# An antibody Fv against a Burkholderiales DNA polymerase beta domain region

The starting design was an antibody Fv, with a heavy chain (HC) and a light chain (LC), that had no clearly defined resting place on its target, a DNA polymerase beta domain protein region from Burkholderiales. Every structure and outcome here was computed, and none was tested by experiment.

Target sequence: MGMLDTEVSTAIQAFLVKARRVMPIERAFVYGSRARGDARPDSDVDVAVILPGTRGDLIETQRTLSNTAFDVLLETGQLVSPTPIWEEDWEHPEHYTNPRFIKNVRRDGIPV

Starting design: VH: EVKLQESGPSLVKPSQTLSLTCSVTGDSITFFAVSWIRQFPGNRLEYMGFVGSGGYENYNPSLKSRISITRDTSKNQYYLDLNSVTTEDTAVYYCANTKNDYWGQGTTVTVSS VL: DIELTQSPATLSVTPGNSVSISCRASQSILEILGRNKLFWYQQKSHESPRLLIKYATELQSGIPSRFSGSGSGTDFTLSINSVETEDLAVYFCQQMSPKPFTFGGGTKLEIK

Here is the predicted structure of the unmutated complex.
């Protein structure tokens, strides 16, 4: 949060507030270019969203998060690009289709 | 259920400022922004704009020099000010949430001497 | 600005028949998170517009299934299967992809 500009931080909080009204989000992390510090002004805000339990319906979850992100885009001008990760995969990356992605988020992600 | 209601004067003189209020019930405007949209005689719709979180402005460029949108969260109201009106600003004025799935009933404003 | 051209300007239809209304954009409507930011509205006489279709293809909650949307890029269509007398209205498309947000000029559906 302290390494992110105010406009981006506002968008992330708006997204999390809205998303938590429709699903239980345990934790979230900014990753990608915004976390590395090499984002362009028009770059998306990549956010990993940690959900409780075992993997649920990925397609439906992504649809819900995408609809929430569009609401945030309308209200803030920032596009949040959400990626759901269930706690089981977060705690056991070796079972995930792309274990390196989870490991990179754990290493480099900015908690929000 | 979310409800929006426009209010303000129905007659404004040219060169004056048109000021309208959008009152929201059923949810807090902390959680969504309100857009202003107007409909001219002959049915044409024009998106006017909104102001959202962090002061983010989305104004129609044709109105940018004349429009101001503000809010009072304690009253759960949005406000539209349109400066220097002419007869061409005669329209029905709506407020709606930014996704446009809740609309007010509209208020007719006539700009005339 | 993106200009949205609706055609036809007026339709007359016998109840039970199907109709299609076209919305053509002067430039491509951006896809954000896999969705076209194109929306359809119905406005009955003396009423506010009502949202019918969001993201070009998704039916709004509470809207009859005889309404549907299709298209991408620059060409979009609202379809009404088995038109009913209560469908007498003006129909508008709207884009929210690049700013400013713009509406089509409307299509008046008349019932024979």
């Amino acid at each position: 949060m302290g390494m992110l500009d105010t406009e981006v931080s506002t968008a992330i909080q708006a997204f999390l507030v809205k998303a938590r009204r429709v699903m239980p989000i345990e934790r979230a992390f900014v990753y990608g270019s915004r976390a590395r510090g090499d984002a362009r002004p028009d770059s998306d805000v990549d956010v990993a969203v940690i959900l409780p339990g075992t993997r649920g319906d990925l397609i439906e979850t992504q649809r819900t998060l995408s609809n929430t992100a569009f609401d945030v885009l309308l209200e803030t001008g920032q596009l949040v690009s959400p990626t759901p990760i269930w706690e089981e995969d977060w705690e056991h990356p070796e079972h995930y289709t792309n274990p390196r992605f989870i490991k990179n988020v754990r290493r480099d992600g900015i908690p929000v | 259920e979310v409800k929006l209601q426009e209010s303000g004067p129905s007659l404004v003189k040219p060169s004056q400022t048109l000021s309208l209020t959008c009152s929201v019930t059923g949810d807090s405007i902390t959680f969504f922004a309100v857009s202003w949209i107007r409909q001219f005689p002959g049915n044409r719709l024009e998106y006017m704009g909104f102001v959202g979180s962090g002061g983010y402005e989305n104004y129609n460029p044709s109105l940018k020099s004349r429009i101001s949108i503000t809010r009072d969260t304690s009253k759960n109201q949005y406000y539209l000010d349109l400066n220097s009106v002419t007869t061409e600003d005669t329209a029905v004025y709506y407020c709606a949430n930014t996704k446009n799935d809740y609309w007010g009933q509209g208020t007719t404003v006539t700009v005339s001497s | 600005d993106i200009e949205l051209t609706q055609s036809p300007a007026t339709l007359s239809v016998t109840p039970g028949n199907s109709v299609s209304i076209s919305c053509r954009a002067s430039q491509s409507i951006l896809e954000i998170l896999g969705r076209n930011k194109l929306f359809w509205y119905q406005q009955k006489s003396h009423e506010s517009p009502r949202l019918l279709i969001k993201y070009a293809t998704e039916l709004q909650s509470g809207i009859p299934s005889r309404f549907s949307g299709s298209g991408s890029g620059t060409d979009f269509t609202l379809s009404i299967n088995s038109v009913e007398t209560e469908d007498l209205a003006v129909y508008f498309c709207q884009q929210m992809s690049p700013k400013p947000f713009t509406f089509g000029g409307g299509t008046k559906l008349e019932i024979k």

Residues are numbered sequentially along each chain, not by an antibody scheme. Each design was built on the current lead, the best design up to that point, and compared with it.

## The loops of both chains

Design 1 combined HC G52F with LC K37E/E58R, and its predicted affinity was lower than the start's. It put a ring on CDR-H2 and reversed charges in CDR-L1 and CDR-L2. Neither version docked reliably, so contacts could not explain the loss.

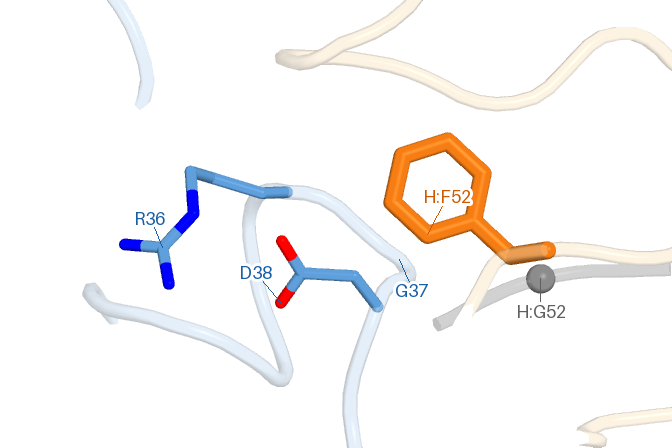
HC G52F by target R36, G37 and D38, with the old binder overlaid on the new pose; close-ups show old side chains gray, new ones orange and target residues blue. Here and below, any dashes link polar atoms that lie close in one sampled model; only those that persist from model to model count as bonds in the text.

Design 2, HC Y56D/K99R, was expected to be a weaker binder. An acid replaced a ring in CDR-H2, CDR-H3 kept its positive charge, and the placement remained uncertain.

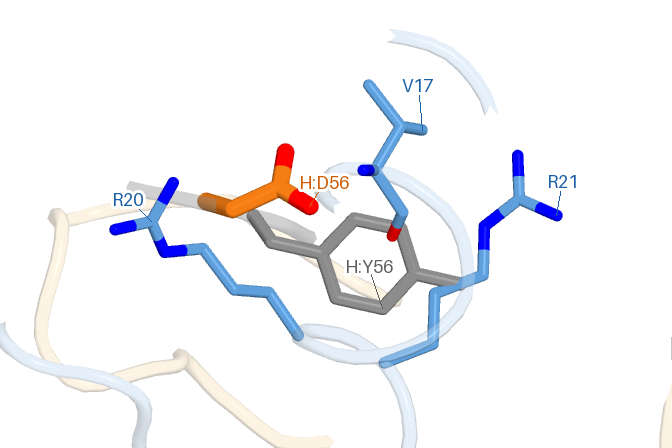
HC Y56D by target V17, R20 and R21, old binder overlaid on the new pose.

In design 3, HC A33K/T98M with LC E58L was expected to reduce affinity. Longer side chains in CDR-H1 and CDR-H3, with an acid removed from CDR-L2, yielded no dependable interface.

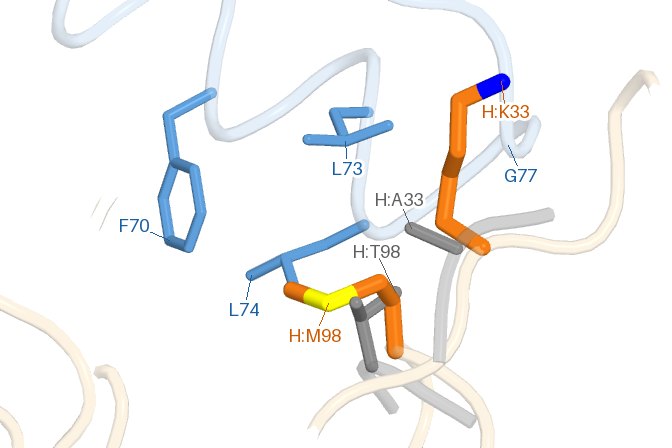
HC A33K/T98M by target F70, L73, L74 and G77, old binder overlaid on the new pose.

Design 4 carried HC T98E/K99F, and predicted affinity fell. CDR-H3 turned more acidic and more aromatic, with no trustworthy contacts to interpret.

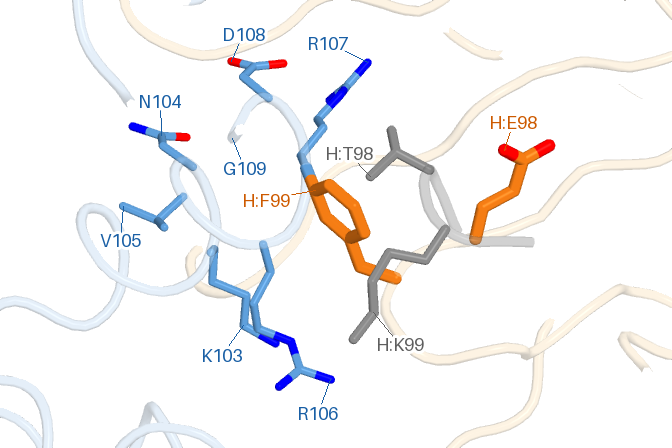
HC T98E/K99F by target K103 through G109, old binder overlaid on the new pose.

Design 5, LC F39Y/Y55R, was also expected to bind more weakly. It added a hydroxyl in CDR-L1 and exchanged a CDR-L2 ring for a positive charge, leaving the orientation unresolved.

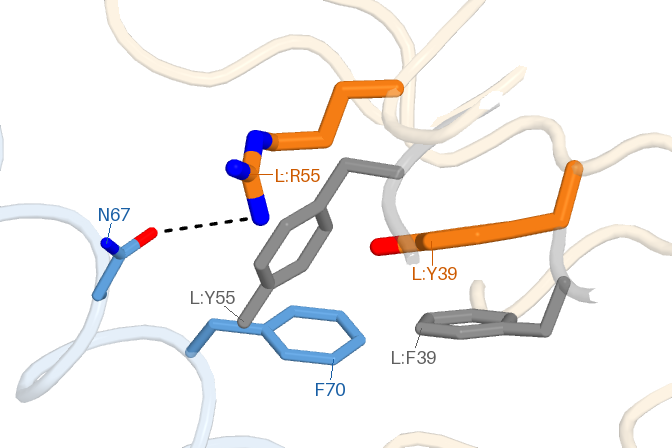
LC F39Y/Y55R by target N67 and F70.

Pairing HC G52D with LC Y55F in design 6 lowered predicted affinity. CDR-H2 gained an acid and CDR-L2 lost a hydroxyl, but no definite site emerged.

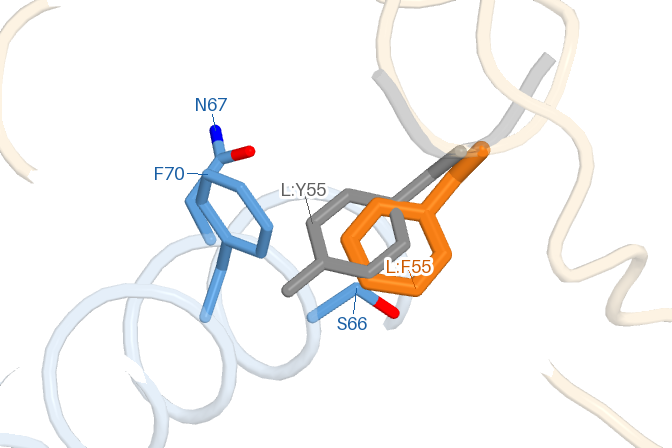
LC Y55F by target S66, N67 and F70, old binder overlaid on the new pose.

Design 7, HC Y56D/T98S with LC F101Y, was expected to reduce affinity. The CDR-H2 aspartate returned alongside conservative swaps in both CDR3 loops, and docking stayed ambiguous.

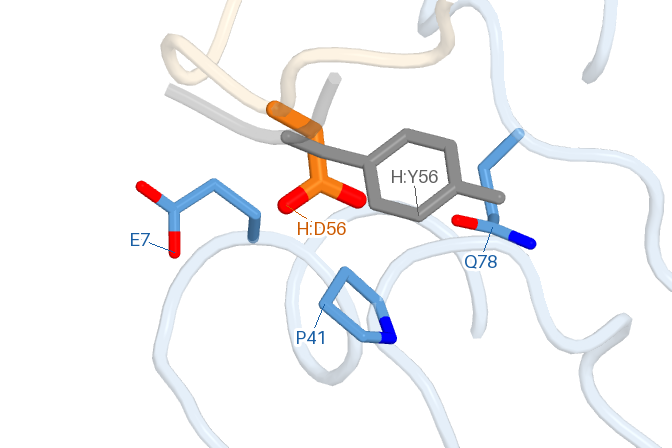
HC Y56D by target E7, P41 and Q78, old binder overlaid on the new pose.

For design 8, HC F31I with LC Y55R, predicted affinity was lower. CDR-H1 and CDR-L2 each lost a ring, with no reliable structure to show what that cost.

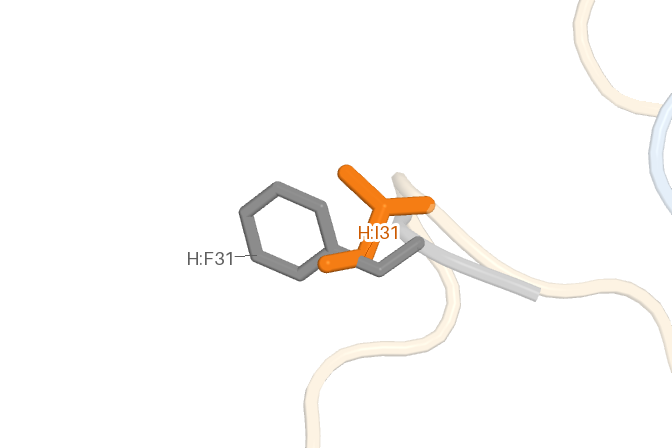
HC F31I, old binder overlaid on the new pose, with no target residue near enough to draw.

Design 9, HC F50V/Y56F with LC F101V, was expected to be a weaker binder. It shrank rings in CDR-H2 and CDR-L3 and removed a hydroxyl, again without settling on the target. The starting design remained the current lead.

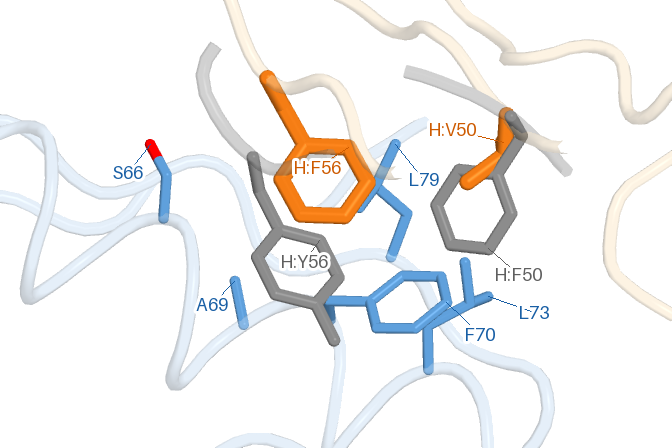
HC F50V/Y56F by target S66, A69, F70, L73 and L79, old binder overlaid on the new pose.

## The target helix around F70

Design 10 joined HC K99T to LC R35L/Y55H, and its predicted affinity was far higher. The Fv now had a well-defined position against a target helix. HC T99, in CDR-H3, hydrogen-bonded to target D71. LC L35, in CDR-L1, lay against target S66, N67 and F70, while LC H55, in CDR-L2, met the F70 ring and hydrogen-bonded to target N67.

An exposed phenylalanine offers a greasy surface, which plausibly suited leucine better than arginine. Histidine could supply both a flat ring and a polar partner, and threonine a compact hydroxyl for the aspartate. No mutation could be credited alone, and all three entered the current lead.

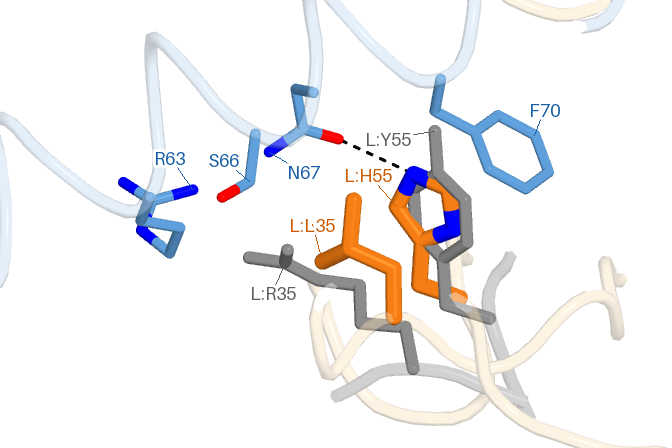
LC R35L/Y55H by target R63, S66, N67 and F70.

## The two ends of the helix

In design 11, HC S53I with LC E58Q was expected to enhance affinity. HC S53, in CDR-H2, had only grazed target T10 and E75. The isoleucine nestled against target E75 and T76, and its backbone hydrogen-bonded to that of E75. Since serine has the same backbone groups, the larger side chain may have helped by seating the loop.

At the helix's other end, LC E58 in CDR-L2 had only brushed target R63 and N67. Glutamine rested against R63 and hydrogen-bonded to N67, as an amide able to both donate and accept might.

Elsewhere, HC F31 moved from target R21 to Q13 and A14, and LC I32 gained contact with target F70. HC A33 lost its backbone hydrogen bond to target E75, and LC L33 left target S81. Both mutations were carried forward.

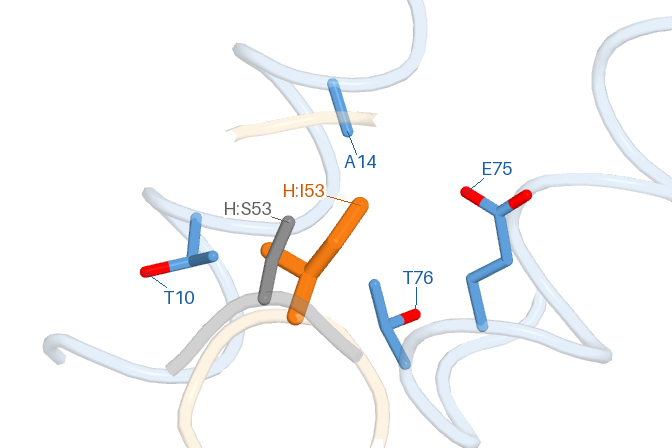
HC S53I by target T10, A14, E75 and T76.

Design 12, HC F50R with LC I32V, was expected to be a stronger binder. HC F50, in CDR-H2, had leaned on target L74 and E75. Arginine kept the L74 contact and added a hydrogen bond to its backbone. Carbonyls near the end of a helix often lack partners, which may explain the fit. LC V32, in CDR-L1, touched the same target residues as isoleucine, F70, L73 and L79, so the contacts did not reveal its contribution. This became the current lead.

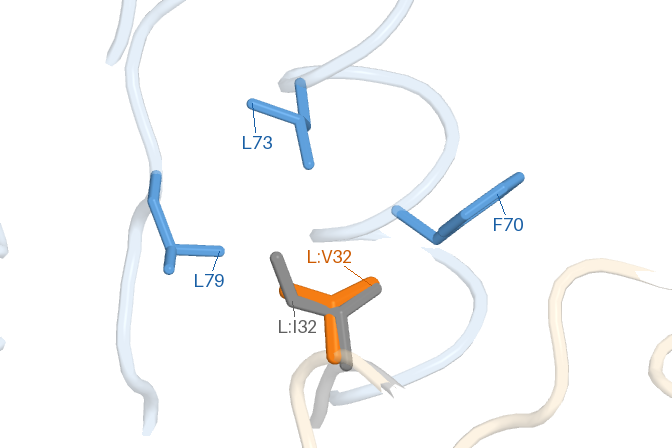
LC I32V by target F70, L73 and L79.

## Around target E75 and the light-chain patch

Design 13 combined HC F32D/G52R with LC S97D, and predicted affinity dropped sharply. HC F32 in CDR-H1 and LC S97 in CDR-L3 had made no lasting target contact, and HC G52 had only skimmed target E75. With these three charges added, the docking became unreliable. Residues that hardly meet the target can still shape loops, which may be what was disturbed.

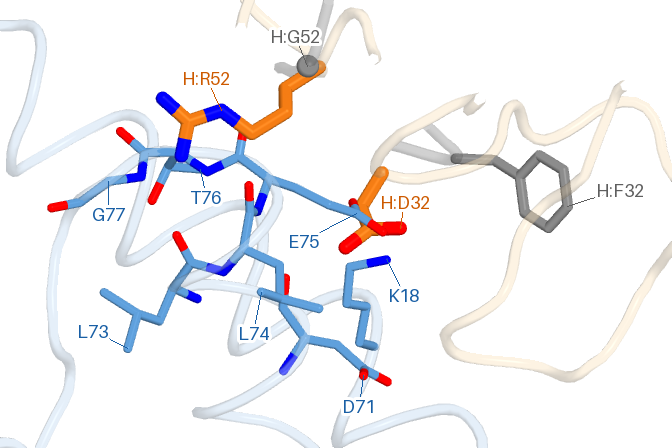
HC F32D/G52R by target K18, D71 and L73 through G77, variant overlaid on the earlier pose.

Design 14, HC G52R/G54K, was expected to reduce affinity. Both CDR-H2 glycines had contributed little or no contact. HC R52 now reached target E75, T76 and G77, and HC K54 reached target T10. However, HC Y56 lost its hold on those same E75, T76 and G77 residues. The arginine appeared to have displaced a useful ring, without forming a salt bridge in return.

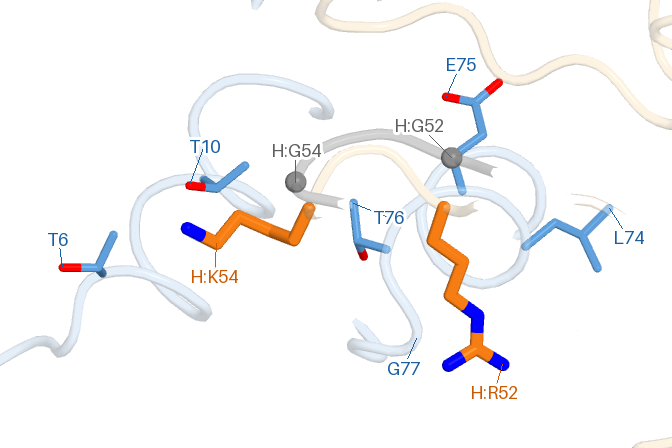
HC G52R/G54K by target T6, T10 and L74 through G77.

With HC A33E and LC V32I, design 15 was expected to be a much weaker binder. HC A33 had sat against target E75, and LC V32 against target F70, L73 and L79; afterwards no placement was dependable. Earlier leads had docked with LC I32, so the likelier cause was the glutamate, which would bring bulk and like charge up to target E75.

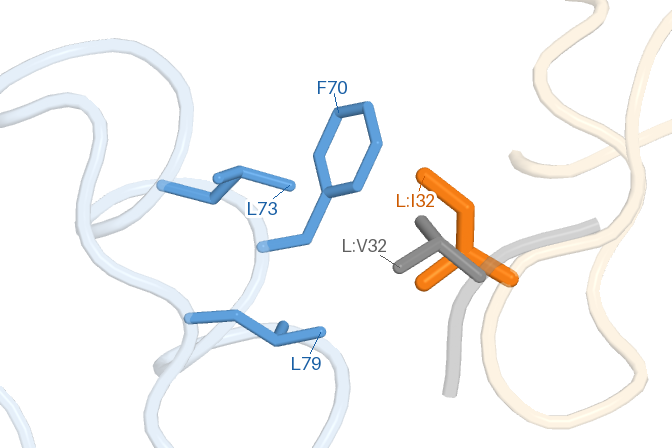
LC V32I by target F70, L73 and L79, variant overlaid on the earlier pose.

Design 16, HC G52K with LC L35H, had far lower predicted affinity and no settled orientation. Lysine might have crowded CDR-H2 where glycine had skimmed target E75. The more polar histidine might also have been a poor substitute for leucine against target S66 and F70. The two effects could not be separated.

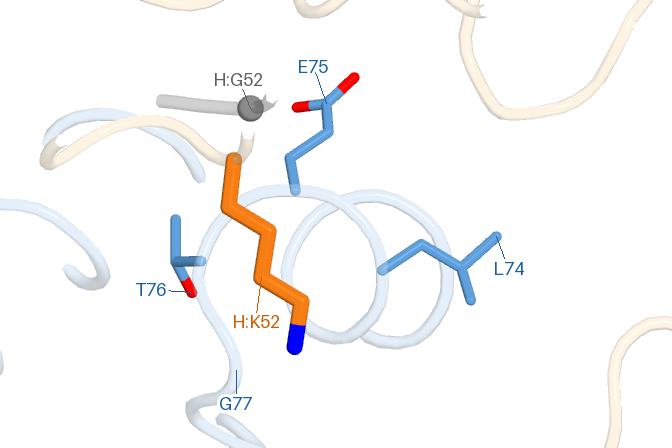
HC G52K by target L74, E75, T76 and G77.

Design 17 restored starting residues through HC I53S and LC H55Y/Q58E, and was expected to reduce affinity greatly. HC S53 hydrogen-bonded to target E75 but gave up isoleucine's packing and backbone pairing. LC Y55 touched target N67 and F70, where histidine in the current lead touched only F70. LC E58 formed a salt bridge with target R63 but lost the hydrogen bond to N67.

HC F31 slid from target Q13 and A14 back to R21, and HC A33 regained its backbone bond to target E75, while HC R50 lost its bond to the target L74 backbone. The new salt bridge apparently could not make up for the shifted heavy chain.

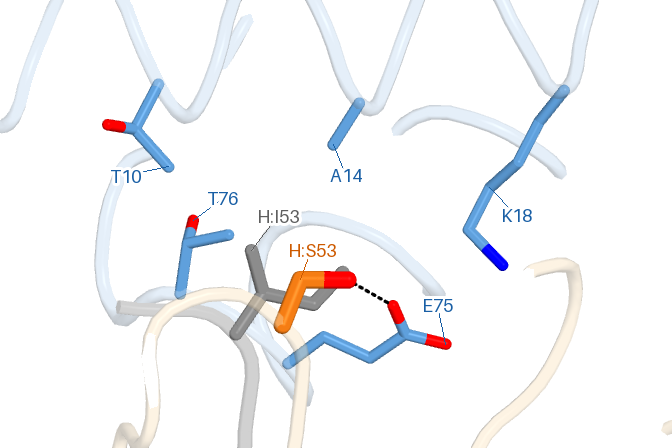
HC I53S by target T10, A14, K18, E75 and T76.

## The whole interface

Design 12 was the best overall, with a confidently modelled interface and far higher predicted affinity than the start. It carried HC F50R/S53I/K99T and LC I32V/R35L/Y55H/E58Q.

Final design: VH: EVKLQESGPSLVKPSQTLSLTCSVTGDSITFFAVSWIRQFPGNRLEYMGRVGIGGYENYNPSLKSRISITRDTSKNQYYLDLNSVTTEDTAVYYCANTTNDYWGQGTTVTVSS VL: DIELTQSPATLSVTPGNSVSISCRASQSILEVLGLNKLFWYQQKSHESPRLLIKHATQLQSGIPSRFSGSGSGTDFTLSINSVETEDLAVYFCQQMSPKPFTFGGGTKLEIK

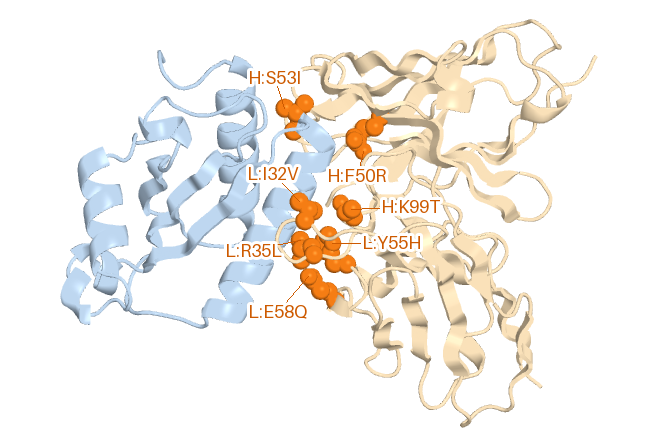
The final complex, with the target pale blue, the binder pale orange and side chains that differ from the start as orange spheres.

The predictions favored a largely nonpolar cradle for target F70, made from LC V32, L35, K37, F39, H55 and M96. LC V32 and L33 extended it to target L79, while LC M96 and F101 covered target L74. Along the helix, neutral hydrogen-bonding side chains were favored: LC Q58 for target N67, and HC T99 and N100 for target D71.

At the helix end, the preferred arrangement had HC R50 bonding to the target L74 backbone, hydrophobic HC I53 against target E75 and T76, and the HC Y56 ring over target E75 through G77. On the neighboring helix, HC F31 covered target Q13, A14 and V17, and HC D27 paired with target R21.

Although no mutation was tried alone, the predictions favored keeping HC A33, G52 and G54 small and LC L35 nonpolar. They argued against crowding charged side chains around target E75, and against trading fitted packing and hydrogen bonds for a salt bridge to target R63.